The starting design is a 63-residue, three-helix minibinder modelled against a ToxN/AbiQ family toxin from a type III toxin-antitoxin system of Lactococcus lactis. All structures and binding effects described here are computed, not measured.

Target sequence: MDLYQAKDDYLTALKKYDSRVLVNYHGKILRPYYFLKTEIEGQQYAIPFPSPKANVRFNPFTQIYINGKDQKQGRLFLLNMIPFESQAFHKIEFKKIANDIGFKYATLLDEQKDAILKQQNIIQRKALNIYKARYNKNHYKYEMLQKNACDFKGLAQISKQYIQGNNKKNKNHLFSKQKMKVGKTWLLI

Starting binder: NPSPMTMAEFQDVIYRFFQRAAAKRGSSSSKLNSDDDFERAFENLSDDEFSQLLKELRELMRQ

Backbone model:
């Protein structure tokens, strides 16, 4: 199971359609995503990791703790999931994270990955339930979801347009070959 | 994080890990006396070996 980061131009294209799409963090760290193995109506989705300062009450319908043994590791916010396409994302290379950001963050992210792996079926089921409820006018959460959840179906259309325009110029595999640096990263622990 | 690892402690943990990884591959690790030696040792770790290093560091950084 791998974690991913979204390309800035992809997020820009999605956000023009839906302002609820999250942007990358400011600074060196790009927002990680967990992608769902199972398609929902023919589309795979990716769930963003939270902002470092999540100030929202826990909602078990829309959120999952990344690590139940250490809830400070944050929660997955399924309301903001976006279409996953391998051409629109970069696979996270953990040696590069350790080199560019620091071993403390790389270690945290690896632990979060392991904790998510143990919950894949629960995450998949919850994502499907939110997707169905988002478009069901009779669902008791419909109005909250209409206001707060991304328009998953509309975003899927924007995603397909992005991929069609980008297929001839995709360079995702070249980014994973960058040489990792050593030095100041060791000082950030 | 009230008692963060010192730079020397951090480097020592990593150096010992590089030596153990090289031994498992059946090779003698070079002494890590320079930044270039360290960089080569780091680059030579497989993704699986690096994941194991992160798991060891996880336990140390929680103490």
């Amino acid at each position: 199971m791998d974690l991913y980061q979204a390309k800035d131009d992809y997020l820009t294209a999605l956000k023009k359609y839906d302002s609820r799409v999250l942007v990358n963090y400011h600074g060196k760290i790009l927002r990680p995503y967990y992608f769902l193995k199972t398609e929902i109506e023919g589309q795979q989705y990716a769930i963003p990791f939270p902002s470092p300062k999540a100030n929202v009450r826990f909602n078990p319908f829309t959120q999952i703790y990344i690590n139940g043994k250490d809830q400070k590791q944050g929660r997955l916010f399924l309301l903001n999931m976006i279409p996953f396409e391998s051409q629109a994302f970069h696979k996270i290379e953990f040696k590069k994270i350790a080199n560019d950001i620091g071993f403390k963050y790389a270690t945290l992210l690896d632990e979060q990955k392991d904790a998510i792996l143990k919950q894949q079926n629960i995450i998949q089921r919850k994502a499907l339930n939110i997707y169905k409820a988002r478009y069901n006018k009779n669902h008791y959460k419909y109005e909250m979801l209409q206001k707060n959840a991304c328009d998953f179906k509309g975003l899927a259309q924007i995603s397909k347009q992005y991929i069609q325009g980008n297929n001839k110029k995709n360079k995702n595999h070249l980014f994973s070959k960058q040489k990792m640096k050593v030095g100041k990263t060791w000082l950030l622990i | 994080n009230p008692s963060p690892m010192t730079m020397a402690e951090f480097q020592d943990v990593i150096y010992r890990f590089f030596q153990r990884a090289a031994a498992k591959r059946g090779s003698s690790s070079s002494k890590l006396n320079s930044d270039d030696d360290f960089e080569r040792a780091f680059e030579n770790l497989s993704d699986d070996e690096f994941s194991q290093l992160l798991k060891e560091l996880r336990e140390l950084m929680r103490q």

Binder Phe10, Ile14, Phe42, Phe50 and Leu57 gather around the target's Phe103, with Leu54 nearby against target Phe94. The binder's backbone at the end of helix 2 hydrogen-bonds to target Lys95. On helix 3, Lys55, Arg58 and Arg62 form salt bridges with an acidic strip made of target Asp110, Glu111 and Asp114. Each variant is compared with the reference, meaning the best design up to that point.

## Variant 1: position 54

L54Q reduces predicted binding. The binder's Leu54, on helix 3, rests against target Phe94, Ala106 and Asp110, whereas the glutamine version cannot be placed reliably. A polar amide is probably costly to bury in this largely nonpolar spot. Leucine stays.

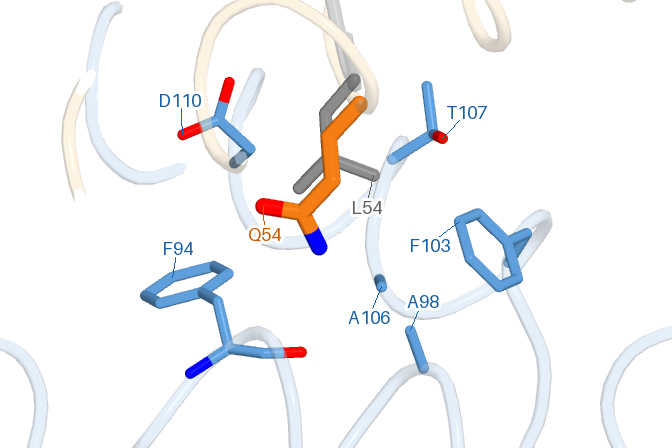
L54Q laid onto the reference pose near target Phe94, Ala106 and Asp110, with the old side chain gray, the new one orange and target residues blue. Only one of the repeated predictions is pictured each time, with dashes for its possible hydrogen bonds; some don't hold up in repeat predictions, and the text doesn't count them.

## Variant 2: position 50

With F50V, predicted affinity decreases. The binder's Phe50, early in helix 3, covers target Phe94, Lys95, Ala98 and Phe103. The valine model has no trustworthy binding position, but a short, branched side chain plausibly cannot reach across this patch, and it suits a helix less well. The reference keeps Phe50.

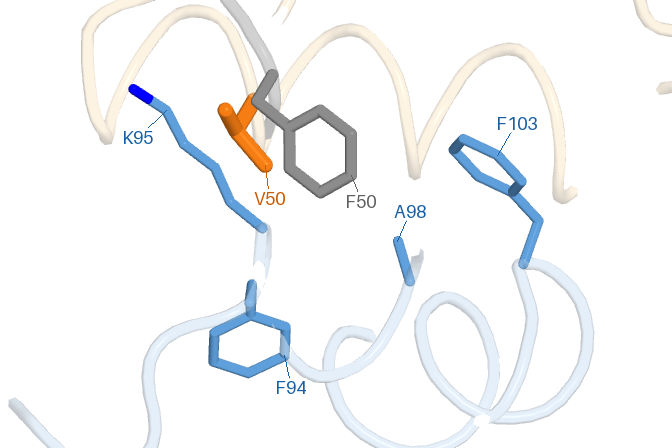
F50V beside target Phe94, Lys95, Ala98 and Phe103.

## Variant 3: position 50

F50Y is predicted to destabilize the complex, and the change is dropped. Tyrosine keeps the ring that meets target Phe94 and Phe103, yet its placement is uncertain too. The added hydroxyl may lack room or a hydrogen-bond partner, so an aromatic ring alone does not seem sufficient.

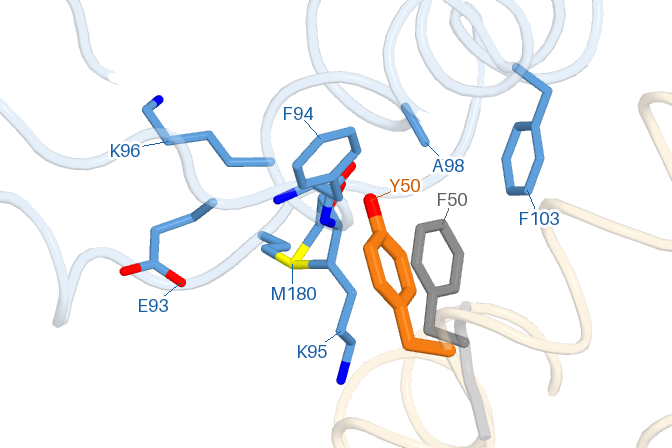
F50Y laid onto the reference pose, near target Phe94, Lys95, Ala98 and Phe103.

## Variant 4: positions 10 and 39

F10W/E39N greatly increases predicted affinity. On binder helix 1, Phe10 touches only target Phe103, while the broader tryptophan also reaches Lys104 and Ile189. On helix 2, Glu39 has no lasting partner, but Asn39 lies against target Val182 and hydrogen-bonds to the backbone of Gly183. Binder Gln11 also meets target Trp186.

The binder thus extends onto the target's C-terminal loop, which likely explains the gain, though this variant cannot divide the credit. Both changes enter the reference.

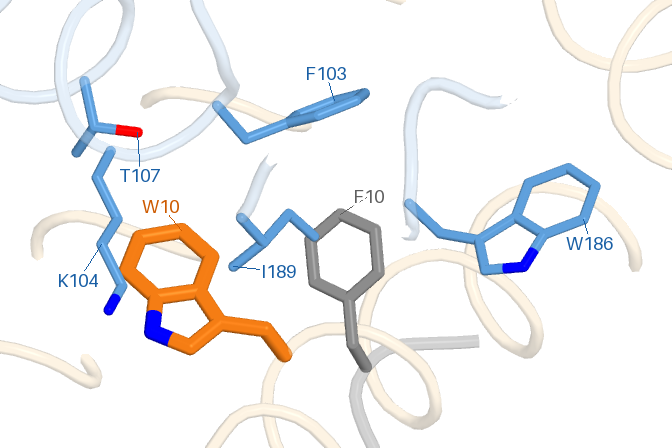
F10W with target Phe103, Lys104, Thr107, Trp186 and Ile189.

## Variant 5: position 39

N39Y improves predicted binding and is carried forward. The binder gives up the asparagine's contacts with target Val182 and Gly183 and sets a tyrosine ring against Trp186. Binder Phe18 also reaches Trp186 and Ile14 meets Leu187, while Gln11 and Phe38 lose their packing against Trp186. Covering the large tryptophan ring appears to be worth more than the lost hydrogen bond.

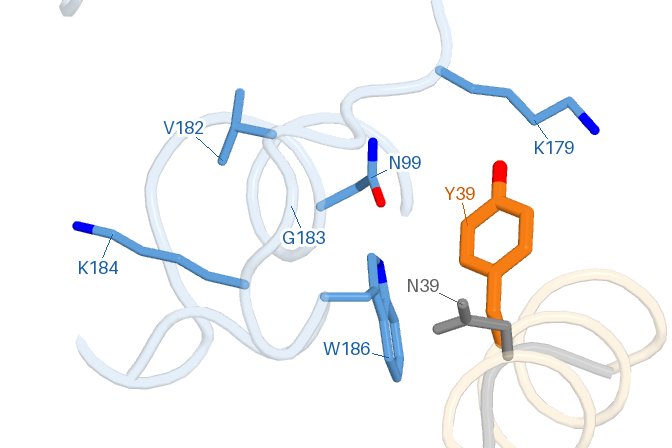
N39Y near target Val182, Gly183 and Trp186.

## Variant 6: position 38

F38R gives a better predicted binder and becomes the reference. Both phenylalanine and arginine only graze target Trp186 from this helix 2 position, and binder Gln11 loses its contact with target Ile189. The contacts do not explain the improvement.

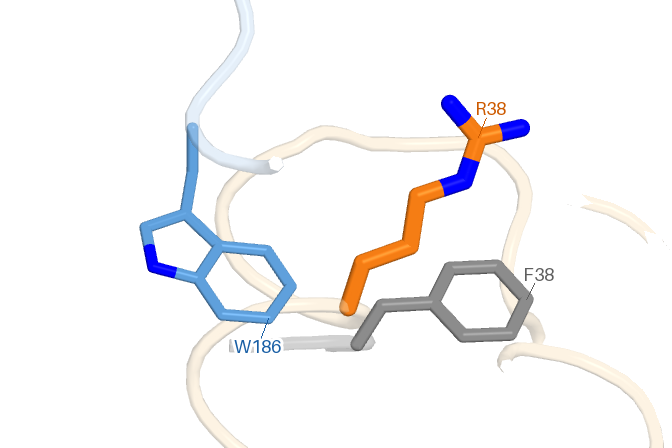
F38R next to target Trp186.

## Variant 7: position 12

D12N leaves predicted binding essentially unchanged. Neither side chain at this helix 1 position engages the target consistently, which is probably why removing the charge matters so little. The reference retains Asp12.

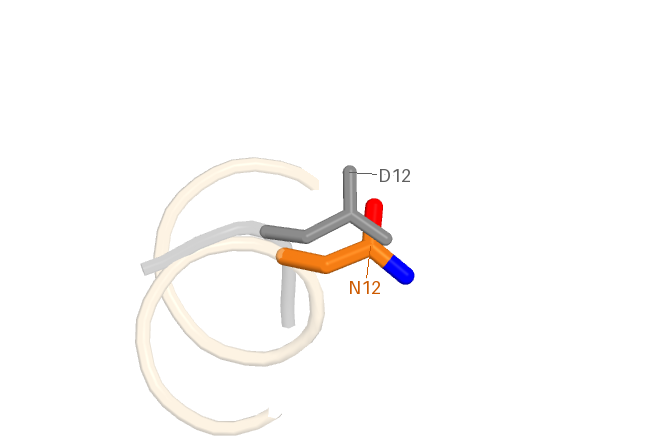
D12N, with no target residue close enough to be drawn.

## Variant 8: positions 2 and 50

With P2K/F50M, predicted affinity stays about level, and neither change is kept. Binder position 2 is in a loop and has no regular target partner either way. Met50 preserves the contacts with target Phe94 and Lys95 but loses Ala98 and Phe103.

Methionine seems tolerated where valine and tyrosine are not, at least alongside P2K. That suggests the site accepts a long, nonpolar side chain even without a ring.

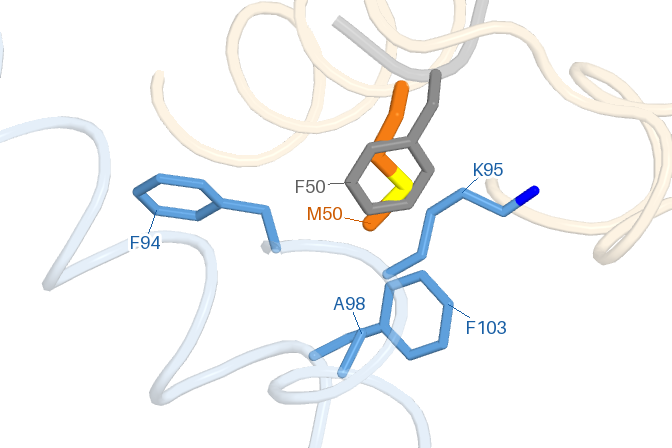
F50M with target Phe94, Lys95, Ala98 and Phe103.

## Variant 9: position 18

F18L is about as good a predicted binder as the reference. Phe18 on helix 1 leans against target Trp186, which the smaller leucine merely brushes. The contact appears dispensable, perhaps because binder Tyr39 and Phe42 also cover that ring. Phe18 remains.

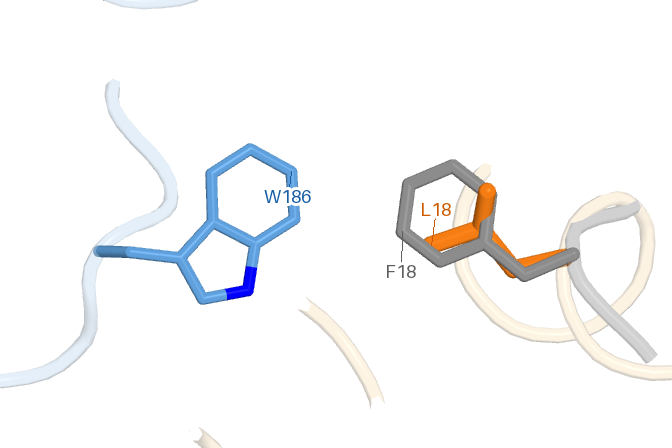
F18L beside target Trp186.

## Variant 10: positions 35 and 57

D35N/L57I is predicted to destabilize the complex severely and is discarded. Binder Asp35 on helix 2 hydrogen-bonds to the backbone of target Trp186, while Asn35 finds no stable partner. On helix 3, Ile57 sits closer to target Phe103 and Thr107 than leucine does, but binder Met61 loses Thr107. Salt bridges gained by binder Lys55 to target Asp110 and Asp114 do not rescue the variant.

A carboxylate accepts hydrogen bonds more strongly than an amide, so losing Asp35 is a plausible cause. The branched isoleucine could also disturb its helix, and the two effects are not separated.

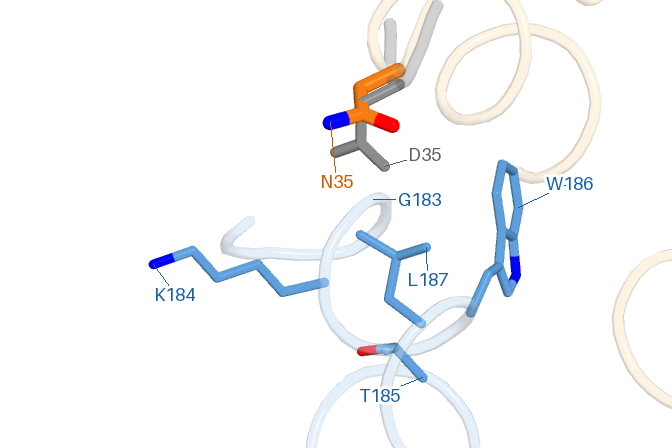
D35N by the target loop from Gly183 to Leu187, including Trp186.

## Variant 11: positions 7 and 11

Predicted affinity decreases sharply with M7D/Q11E, so the reference stands. On binder helix 1, Met7 lightly contacts target Ile189 and Gln11 lies against Leu187. The variant yields no dependable arrangement of the complex. Placing acids beside the target's hydrophobic tail may be the problem, although either change could be responsible.

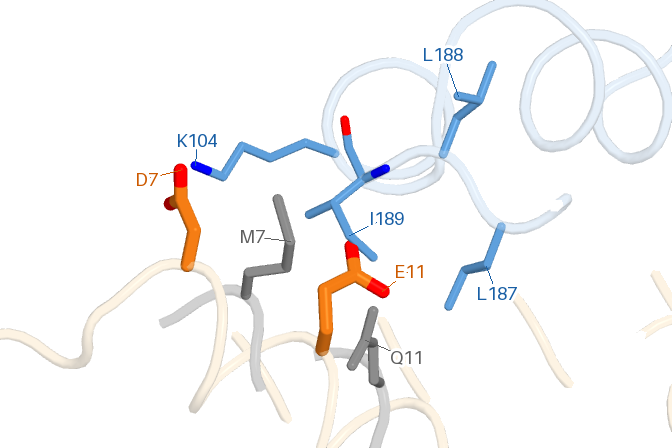
M7D/Q11E laid onto the reference pose, near target Lys104, Leu187, Leu188 and Ile189.

## Variant 12: positions 15 and 42

Y15D/F42Y makes a much poorer predicted binder and is set aside. Binder Tyr15 on helix 1 covers target Leu187, a contact the short, charged aspartate loses. Tyr42 on helix 2 gains a hydrogen bond to target Asn99 and still meets Phe103, but loses the phenylalanine's contacts with Trp186 and Lys95, including the backbone hydrogen bond.

The binder shifts, and its Phe18 also leaves Trp186. Either change might cause this, and the new hydrogen bonds, including one from binder Ser51 to target Asp110, do not compensate.

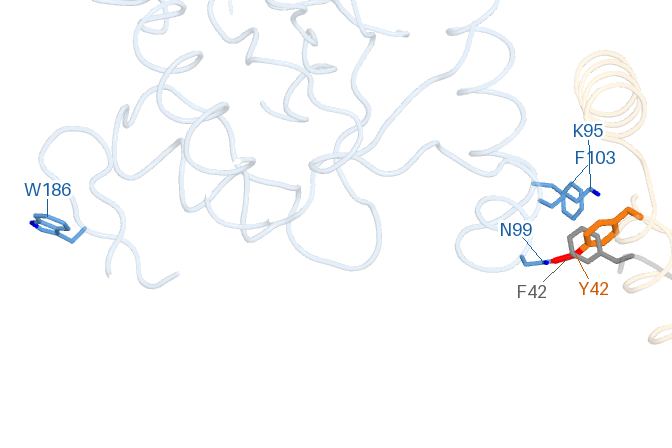
F42Y among target Lys95, Asn99, Phe103 and Trp186.

## Variant 13: positions 38 and 39

R38Y/Y39Q reduces predicted binding. Binder Tyr38 now lies against target Trp186, while Gln39 only skims Asn99, Met180, Lys184 and Trp186. Moving the ring one position along therefore does not seem to replace Tyr39, though losing Arg38 may also contribute. The reference keeps Arg38 and Tyr39.

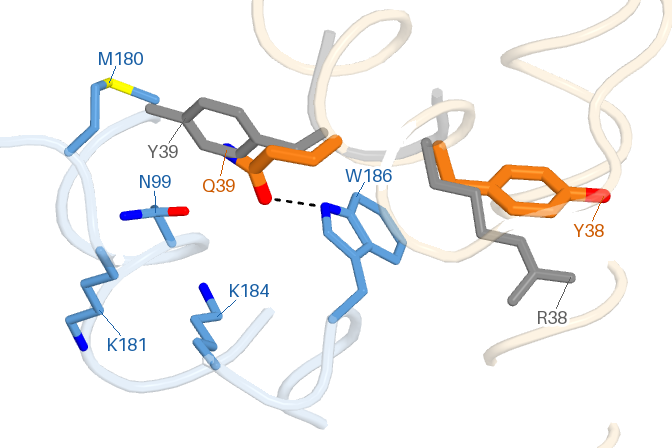
R38Y/Y39Q near target Asn99, Met180, Lys184 and Trp186.

## Variant 14: positions 10 and 11

Under W10F/Q11E, predicted binding is heavily reduced, and neither change is adopted. In the current reference, binder Trp10 spans target Phe103, Lys104, Thr107 and Ile189. Phe10 picks up Trp186 but loses Lys104 and Thr107, and Glu11 lets go of target Leu187. Binder Phe42 also loses Asn99 and Phe103, suggesting that the disturbance spreads into the centre of the interface.

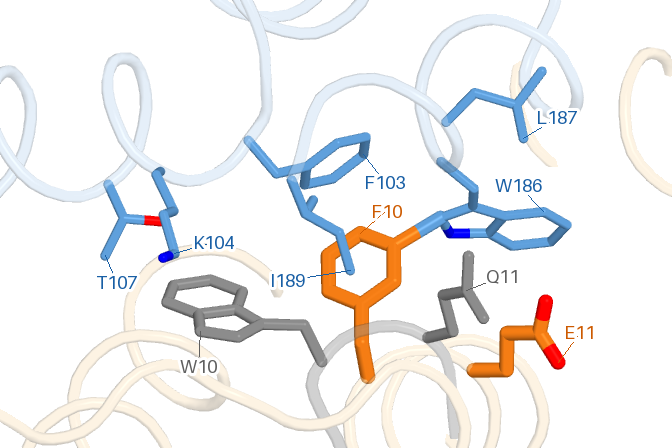
W10F/Q11E with target Phe103, Lys104, Thr107, Trp186, Leu187 and Ile189.

## Variant 15: position 10

W10F alone causes a large decrease in predicted affinity, so tryptophan stays. The binder's Phe10 still touches target Phe103, Lys104 and Ile189 but misses Thr107. That is a modest loss of contact for such a drop, and the larger ring presumably fills the space between the target's helix and tail more completely.

This isolates Trp10 as important and suggests it contributed to the gain in variant 4. It also means variant 14 cannot show that Q11E is harmful by itself.

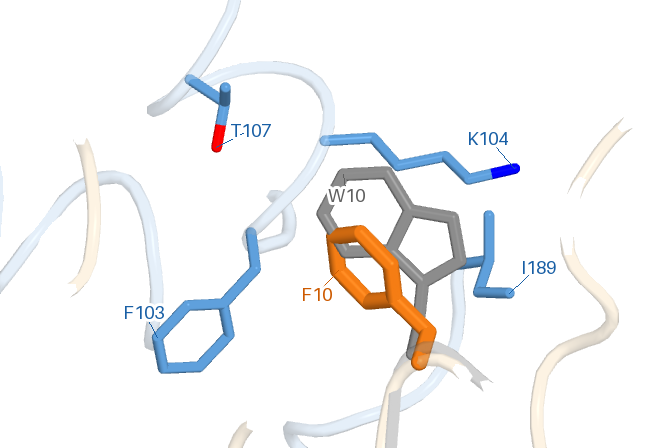
W10F with target Phe103, Lys104, Thr107 and Ile189.

## The resulting design

The best design overall is variant 6, which carries F10W/F38R/E39Y relative to the start. It is a much better predicted binder, with a confidently modelled interface.

Final binder: NPSPMTMAEWQDVIYRFFQRAAAKRGSSSSKLNSDDDRYRAFENLSDDEFSQLLKELRELMRQ

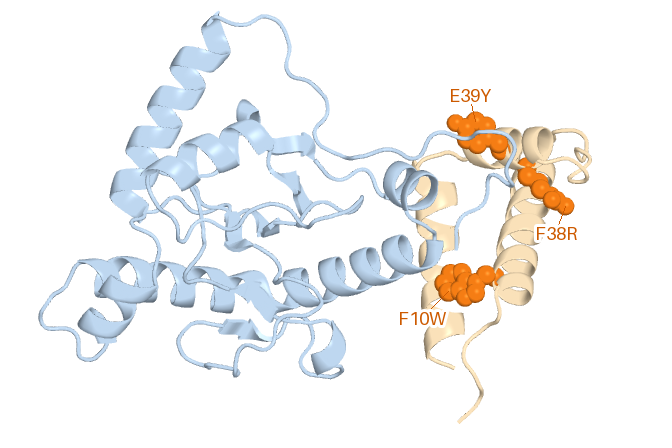
The whole final complex, with the target pale blue, the binder pale orange and side chains that differ from the start as orange spheres.

The predictions favor a binder that covers both the target's Phe94/Phe103 patch and its Trp186/Leu187/Ile189 tail. Tryptophan at binder position 10 links the two and is clearly preferred to phenylalanine. Position 50 suits phenylalanine, or apparently methionine, and position 54 suits leucine. Tyrosine at 39 is favored against target Trp186. Arginine is preferred to phenylalanine at 38 for unclear reasons, while positions 12 and 18 tolerate the changes tried.

The best model also keeps backbone hydrogen bonds to target Lys95, and salt bridges from binder Arg58 to target Asp110 and Asp114 and from Arg62 to Asp70 and Glu111, though none is tested directly. Binder Tyr15, Asp35, Phe42 and Leu57 are sensible to retain, but the evidence comes only from paired changes.

The predictions argue against valine or tyrosine at 50, glutamine at 54 and, less certainly, acids on the face of helix 1 that meets the target's hydrophobic tail.